# Designing a minibinder for bacterial guanine deaminase

Target sequence: MSQHEPFMKRAIALARQGVAGGHGGPFGAVIVRDGKIIGEGHNRVLSAIDPTAHAEVTAIRDAAKKEGQFDLSGTEIYVNGQPCPMCMSAIFWARIGKVYYACAPADAEAIGFDDQEFYRQLAKPEGERDTPAIQLTEFLEEARDSYQDWIRREARIPY

Starting binder sequence: QEIVPPDLALIDENLDAYAEELLEFYLALFGADSDEGREFYAEIIEEARYGLENDPEFRREFVRNMRRIQRELERR

All structures and binding effects described here are computed predictions, and none has been measured.

## Around the target's Val19, Leu46 and Ser47

What do Y26F and R68K do to the starting design? The binder's Tyr26 rests against the target's Val19 and hydrogen-bonds to its backbone, while Arg68 bonds to the backbone of target Ser47.

Predicted affinity rises, and this candidate becomes the baseline, the design on which further edits are made. Phe26 keeps the Val19 contact without the hydrogen bond. Lys68 keeps its bond and also packs against Ser47, and binder Phe30 now reaches target Gly24. Closer packing may outweigh the lost bond, though neither edit can be credited alone.

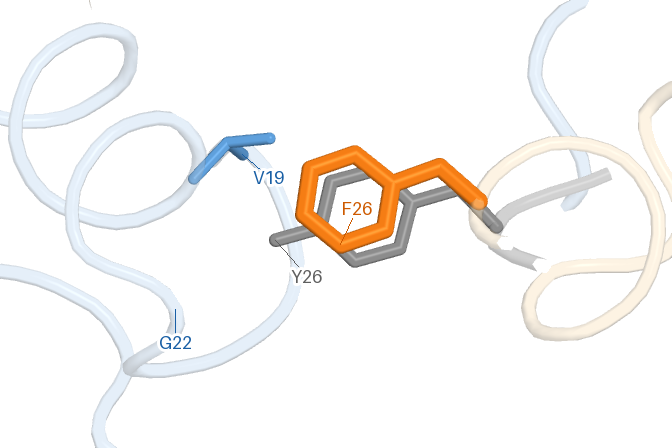
Y26F beside target Val19 and Gly22, with the old side chain in gray, the new one in orange and target residues in blue. These views use one predicted model apiece and draw its polar contacts as dashes; the text goes by what most predictions agree on, which may be fewer bonds.

The binder's Leu29, in helix 2, only grazes the target's Leu46. How does L29P fare?

It brings a large predicted loss, and the baseline stays. No reliable bound arrangement emerges. Proline lacks the backbone NH that a helix needs, so a distorted helix is a likelier cause than the loss of so light a contact.

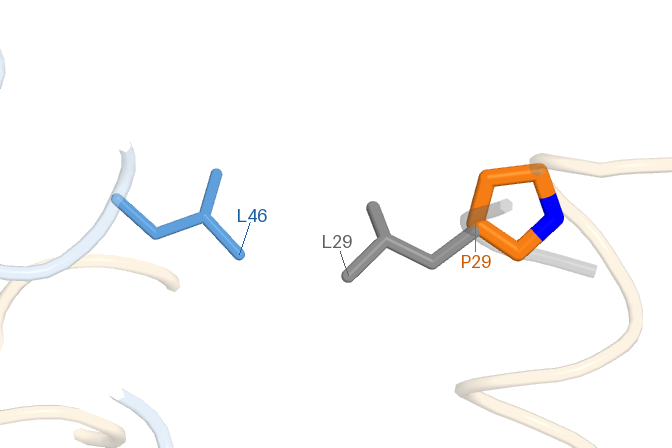
L29P near target Leu46, with the variant overlaid on the baseline's pose.

What follows from Y41L with K68Q? Binder Tyr41 lies against target Val19 and Ile111 and hydrogen-bonds to the Ile111 backbone, while Lys68 holds target Ser47.

The candidate comes out far behind in the prediction and is dropped. Leu41 just brushes Val19, Gln68 trades Ser47 for target Ile49, and binder Phe62 picks up target Ala20. Leucine has neither tyrosine's reach nor its hydroxyl, which probably matters, but both edits remove backbone bonds.

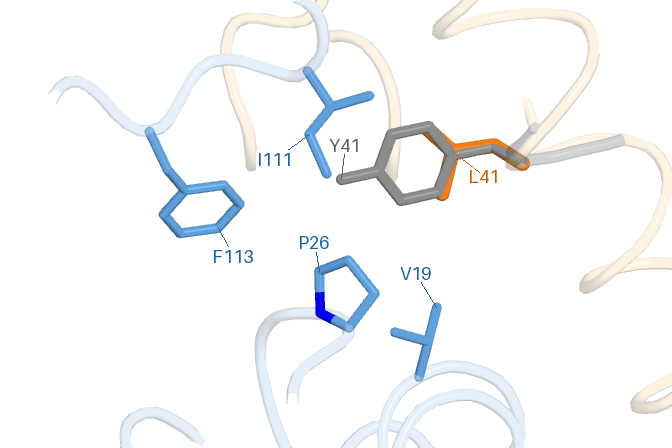
Y41L among target Val19, Pro26, Ile111 and Phe113.

What if Y41L comes with I44V and I69T instead? Besides Tyr41, this changes binder Ile44, which packs against target Arg16, Val19 and Ala20, and binder Ile69, which meets target Leu46.

Predicted affinity falls sharply, so none of these edits is kept. The binder cannot be placed with confidence. All three side chains shrink, plausibly removing too much nonpolar packing at once.

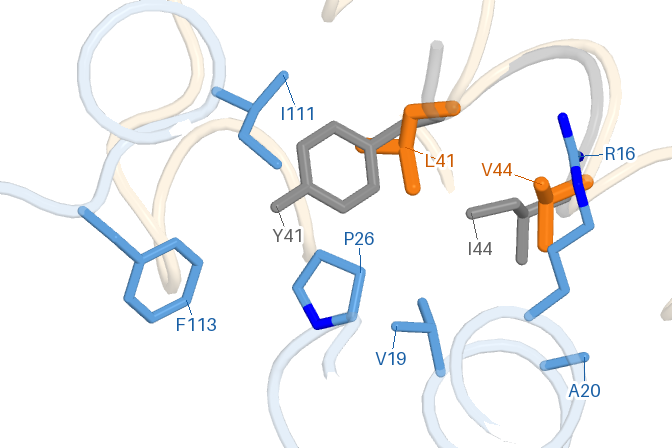
I44V and Y41L overlaid on the baseline's pose, with target Arg16, Val19, Ala20, Pro26, Ile111 and Phe113.

## The target's Arg16 and glycine-rich loop

Binder Glu61 leans on the target's His23 and hydrogen-bonds to it. What is the effect of E61R?

The result is a predicted loss, and Glu61 stays. Arg61 finds no lasting partner on the target. Giving up the negative charge may matter here more than giving up the particular bond.

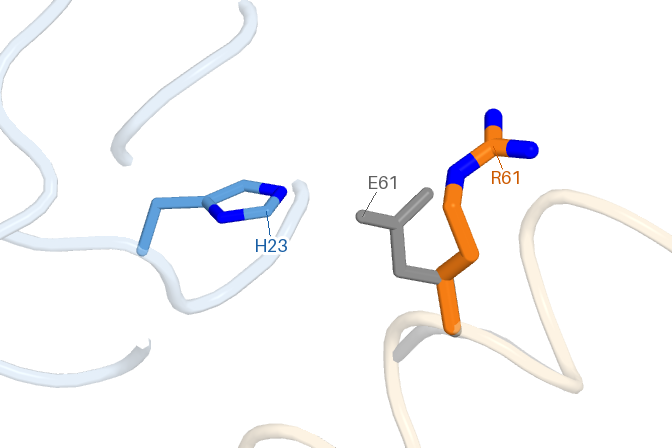
E61R next to target His23.

How do F30M, Y41L and E47Q perform together? Binder Phe30 nestles among target Gly24, Gly25, Leu46 and Phe113, Tyr41 spans target Val19 and Ile111, and Glu47 forms a salt bridge with target Arg16.

They come out far behind in the prediction, leaving the baseline unchanged. There is no dependable pose to inspect, although removing two aromatic rings could leave this surface poorly covered. Y41L has now appeared in three large losses, which casts suspicion on it without isolating it.

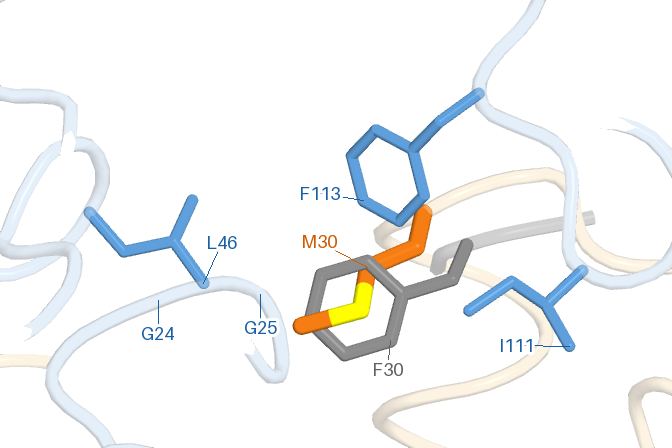
F30M among target Gly24, Gly25, Leu46, Ile111 and Phe113.

Binder Leu29 skims target Leu46, Glu47 pairs with target Arg16, and Phe58 covers target Ala20 and Gly21. What happens with L29I, E47S and F58H?

Predicted affinity falls steeply, and the edits are discarded. Ile29 still skims Leu46, Ser47 hydrogen-bonds to Arg16, and His58 hardly reaches Ala20 and Gly21. Elsewhere, binder Phe62 gains target Ala20 and Gly22, while Lys68 stops packing against target Ser47. Thinner nonpolar cover at position 58 is one possible cause.

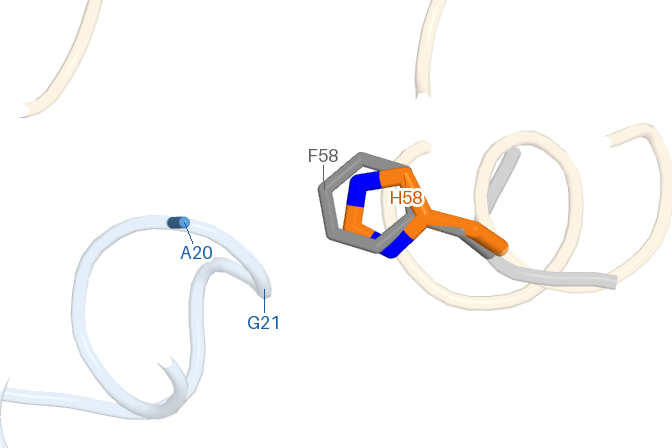
F58H beside target Ala20 and Gly21.

What does E47A do alone, given that binder Glu47 both packs against target Arg16 and pairs with its charge?

Predicted affinity is about unchanged, and the baseline retains Glu47. Ala47 makes only a faint contact with target Ala20. The salt bridge appears dispensable, perhaps because water competes for exposed charges. This suggests that the previous two losses owe more to their other edits.

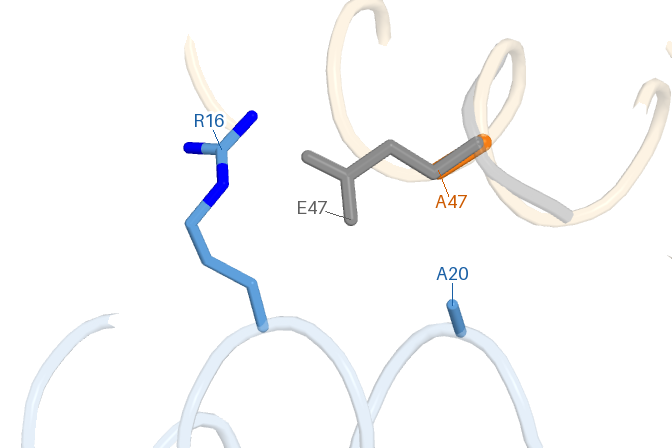
E47A near target Arg16 and Ala20.

E61D shortens the binder side chain that touches and hydrogen-bonds to target His23. Where does this candidate land?

It comes out roughly level in the prediction and is not adopted. Asp61 has no persistent target contact. Both aspartate and arginine lose His23, yet only arginine falls behind, which points toward charge as the useful feature.

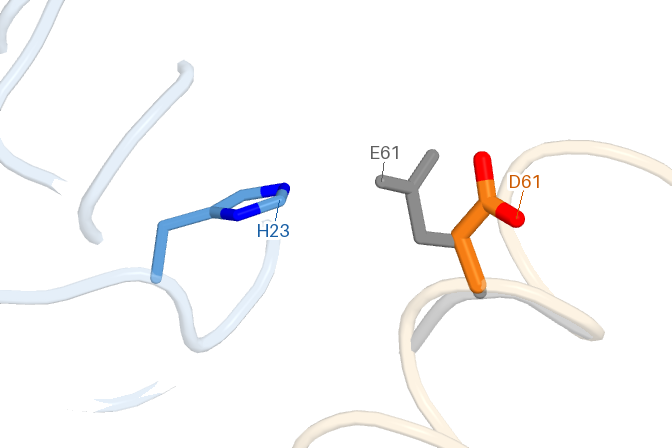
E61D next to target His23.

## Along the target's Val19 to Gly22

Binder Phe26 rests on target Val19, and Lys68 packs against and bonds to target Ser47. What comes of F26Y with K68P?

A large predicted loss follows, and the baseline stands. Tyr26 regains its bond to the Val19 backbone, while Pro68 leaves Ser47 for target Ile49. Binder Leu29 settles against target Leu46, but Phe30 loses target Gly24, Glu47 its packing against target Arg16, and Glu61 its bond to target His23. Proline may disturb helix 4 and shift the interface, though its effect is not separated from tyrosine's.

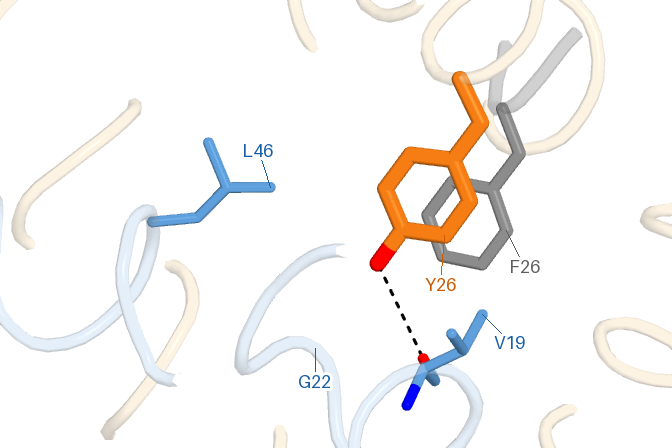
F26Y with target Val19, Gly22 and Leu46.

How does the binder respond to F62D and K68R? Its Phe62 lies against target Gly21, and its Lys68 engages target Ser47.

The pair comes out far behind in the prediction and is set aside. No trustworthy pose is found. Arg68 was compatible with binding in the starting model, so aspartate is the likelier problem: it replaces a ring with a charge that is costly to bury near backbone carbonyls.

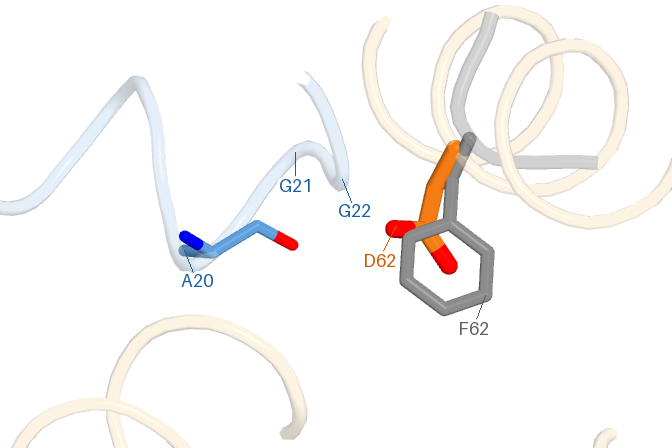
F62D facing target Ala20, Gly21 and Gly22.

And what of F62H alone, replacing the same binder ring that lies against target Gly21?

This is a predicted gain, and His62 joins the baseline. It hydrogen-bonds to the backbone of target Ala20. Alanine and glycine leave their backbone accessible, so a usually neutral ring that can donate a hydrogen bond probably suits this spot.

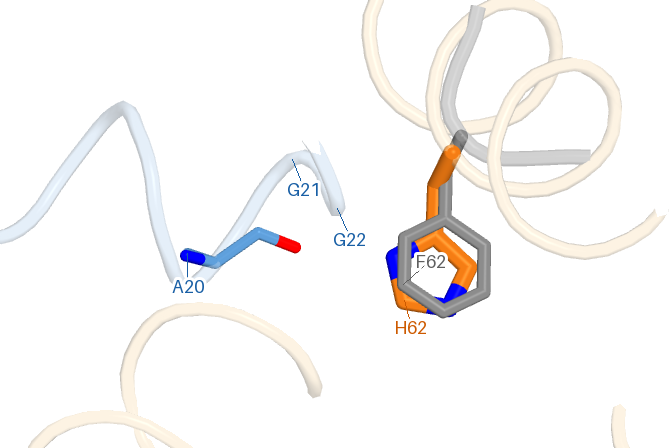
F62H facing target Ala20, Gly21 and Gly22.

## The target's Ile49, His23 and their surroundings

Binder Ile45 and Tyr50 have no regular contact with the target, while Glu72 rests against target Ile49. What do I45A, Y50E and E72M bring?

Predicted affinity rises, and all three edits enter the baseline. Ala45 and Glu50 remain out of contact, but Met72 reaches both Leu46 and Ile49 on the target. Binder Ser34 gains a hydrogen bond to the backbone of target Ala110, and Tyr41 loses a contact with target Pro26. Flexible, nonpolar methionine seems a better match for leucine and isoleucine than glutamate, although the other edits may contribute.

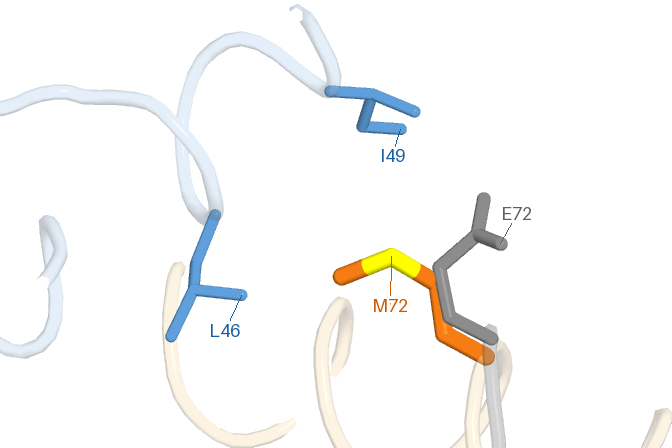
E72M beside target Leu46 and Ile49.

In this baseline, binder Glu61 only brushes target Gly21 and His23. How does E61L turn out?

It comes out behind in the prediction, so glutamate remains. Leu61 grazes Gly21, and binder Lys68 loses its packing against target Ser47. With aspartate tolerated and both arginine and leucine disfavored, the position seems to prefer an acid even when direct contact is sparse.

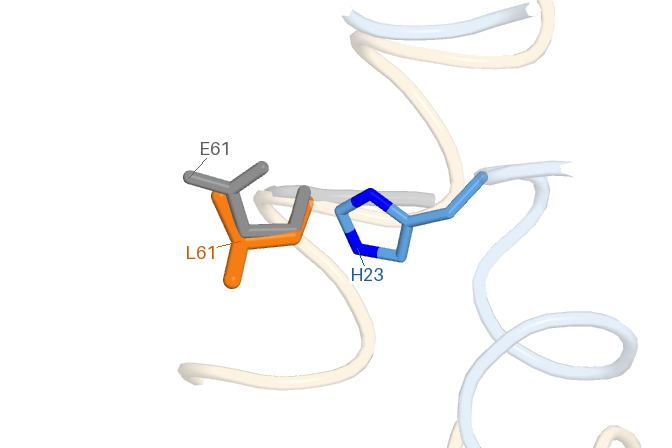
E61L next to target His23.

What results from F26M with N65K? Binder Phe26 contacts target Val19, while Asn65 lies against target Gly22 and hydrogen-bonds to target His23 and the Gly21 backbone.

The predicted loss is large, and neither edit is carried forward. The binder's placement becomes uncertain. Lysine is probably too long to reproduce asparagine's close bonds to the loop, but losing the ring at position 26 could also hurt.

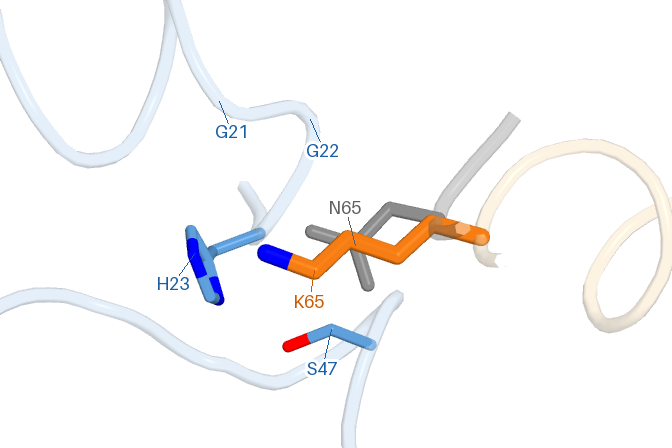
N65K among target Gly21, Gly22, His23 and Ser47.

Leu15 and Leu23, both in the binder's helix 2, make no sustained contact with the target. What happens with L15P and L23A?

They yield a predicted gain and become part of the baseline. Neither Pro15 nor Ala23 engages the target, so the contacts do not explain the result.

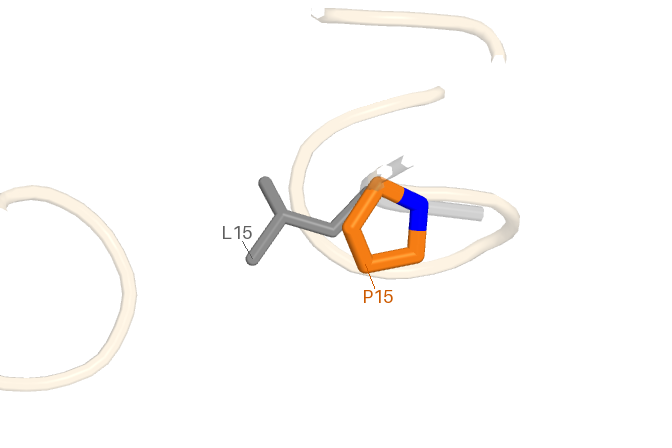
L15P in the binder, with no target residue near enough to be drawn.

## The whole interface

The best design carries L15P, L23A, Y26F, I45A, Y50E, F62H, R68K and E72M. It comes out far ahead of the start in the prediction, and its interface is modelled with confidence.

Final binder sequence: QEIVPPDLALIDENPDAYAEELAEFFLALFGADSDEGREFYAEIAEEAREGLENDPEFRREHVRNMRKIQRMLERR

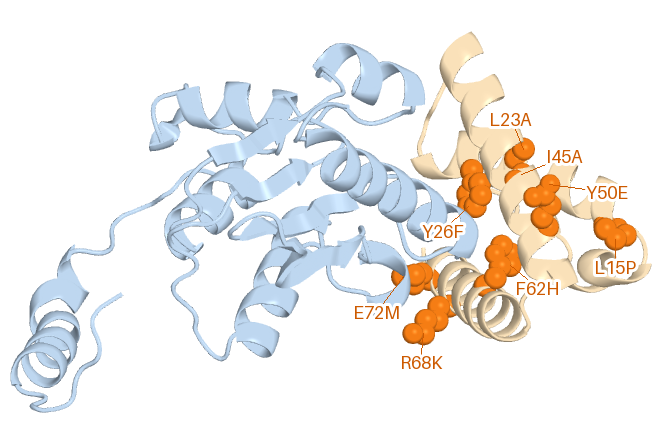
The final complex, with the target in pale blue, the binder in pale orange and side chains that differ from the start as orange spheres.

The predictions favor broad nonpolar cover of this target. The binder's Phe26, Ile44, Ala48 and Phe58 cover target Val19 to Gly21. Its Phe30 sits among target Gly24, Gly25, Leu46 and Phe113, and its Ala32, Phe40 and Tyr41 meet target Ile111. Binder Ile69 and Met72 supply nonpolar side chains for the patch formed by target Leu46 and Ile49.

They also favor hydrogen bonds to the target's exposed backbone, from binder Ser34 to Ala110, Tyr41 to Ile111, His62 to Ala20, Asn65 to Gly21 and Lys68 to Ser47. An acid is preferred at binder position 61. Binder Glu43 and Glu47 pair with target Arg16, although Glu47 appears replaceable.

The predictions argue against proline at helical position 29 and against arginine or leucine at 61. With less certainty, because these edits came in combinations, they also disfavor proline at 68, aspartate at 62, lysine at 65, and smaller or more polar replacements for the binder's packing residues, with the most repeated warning at Tyr41.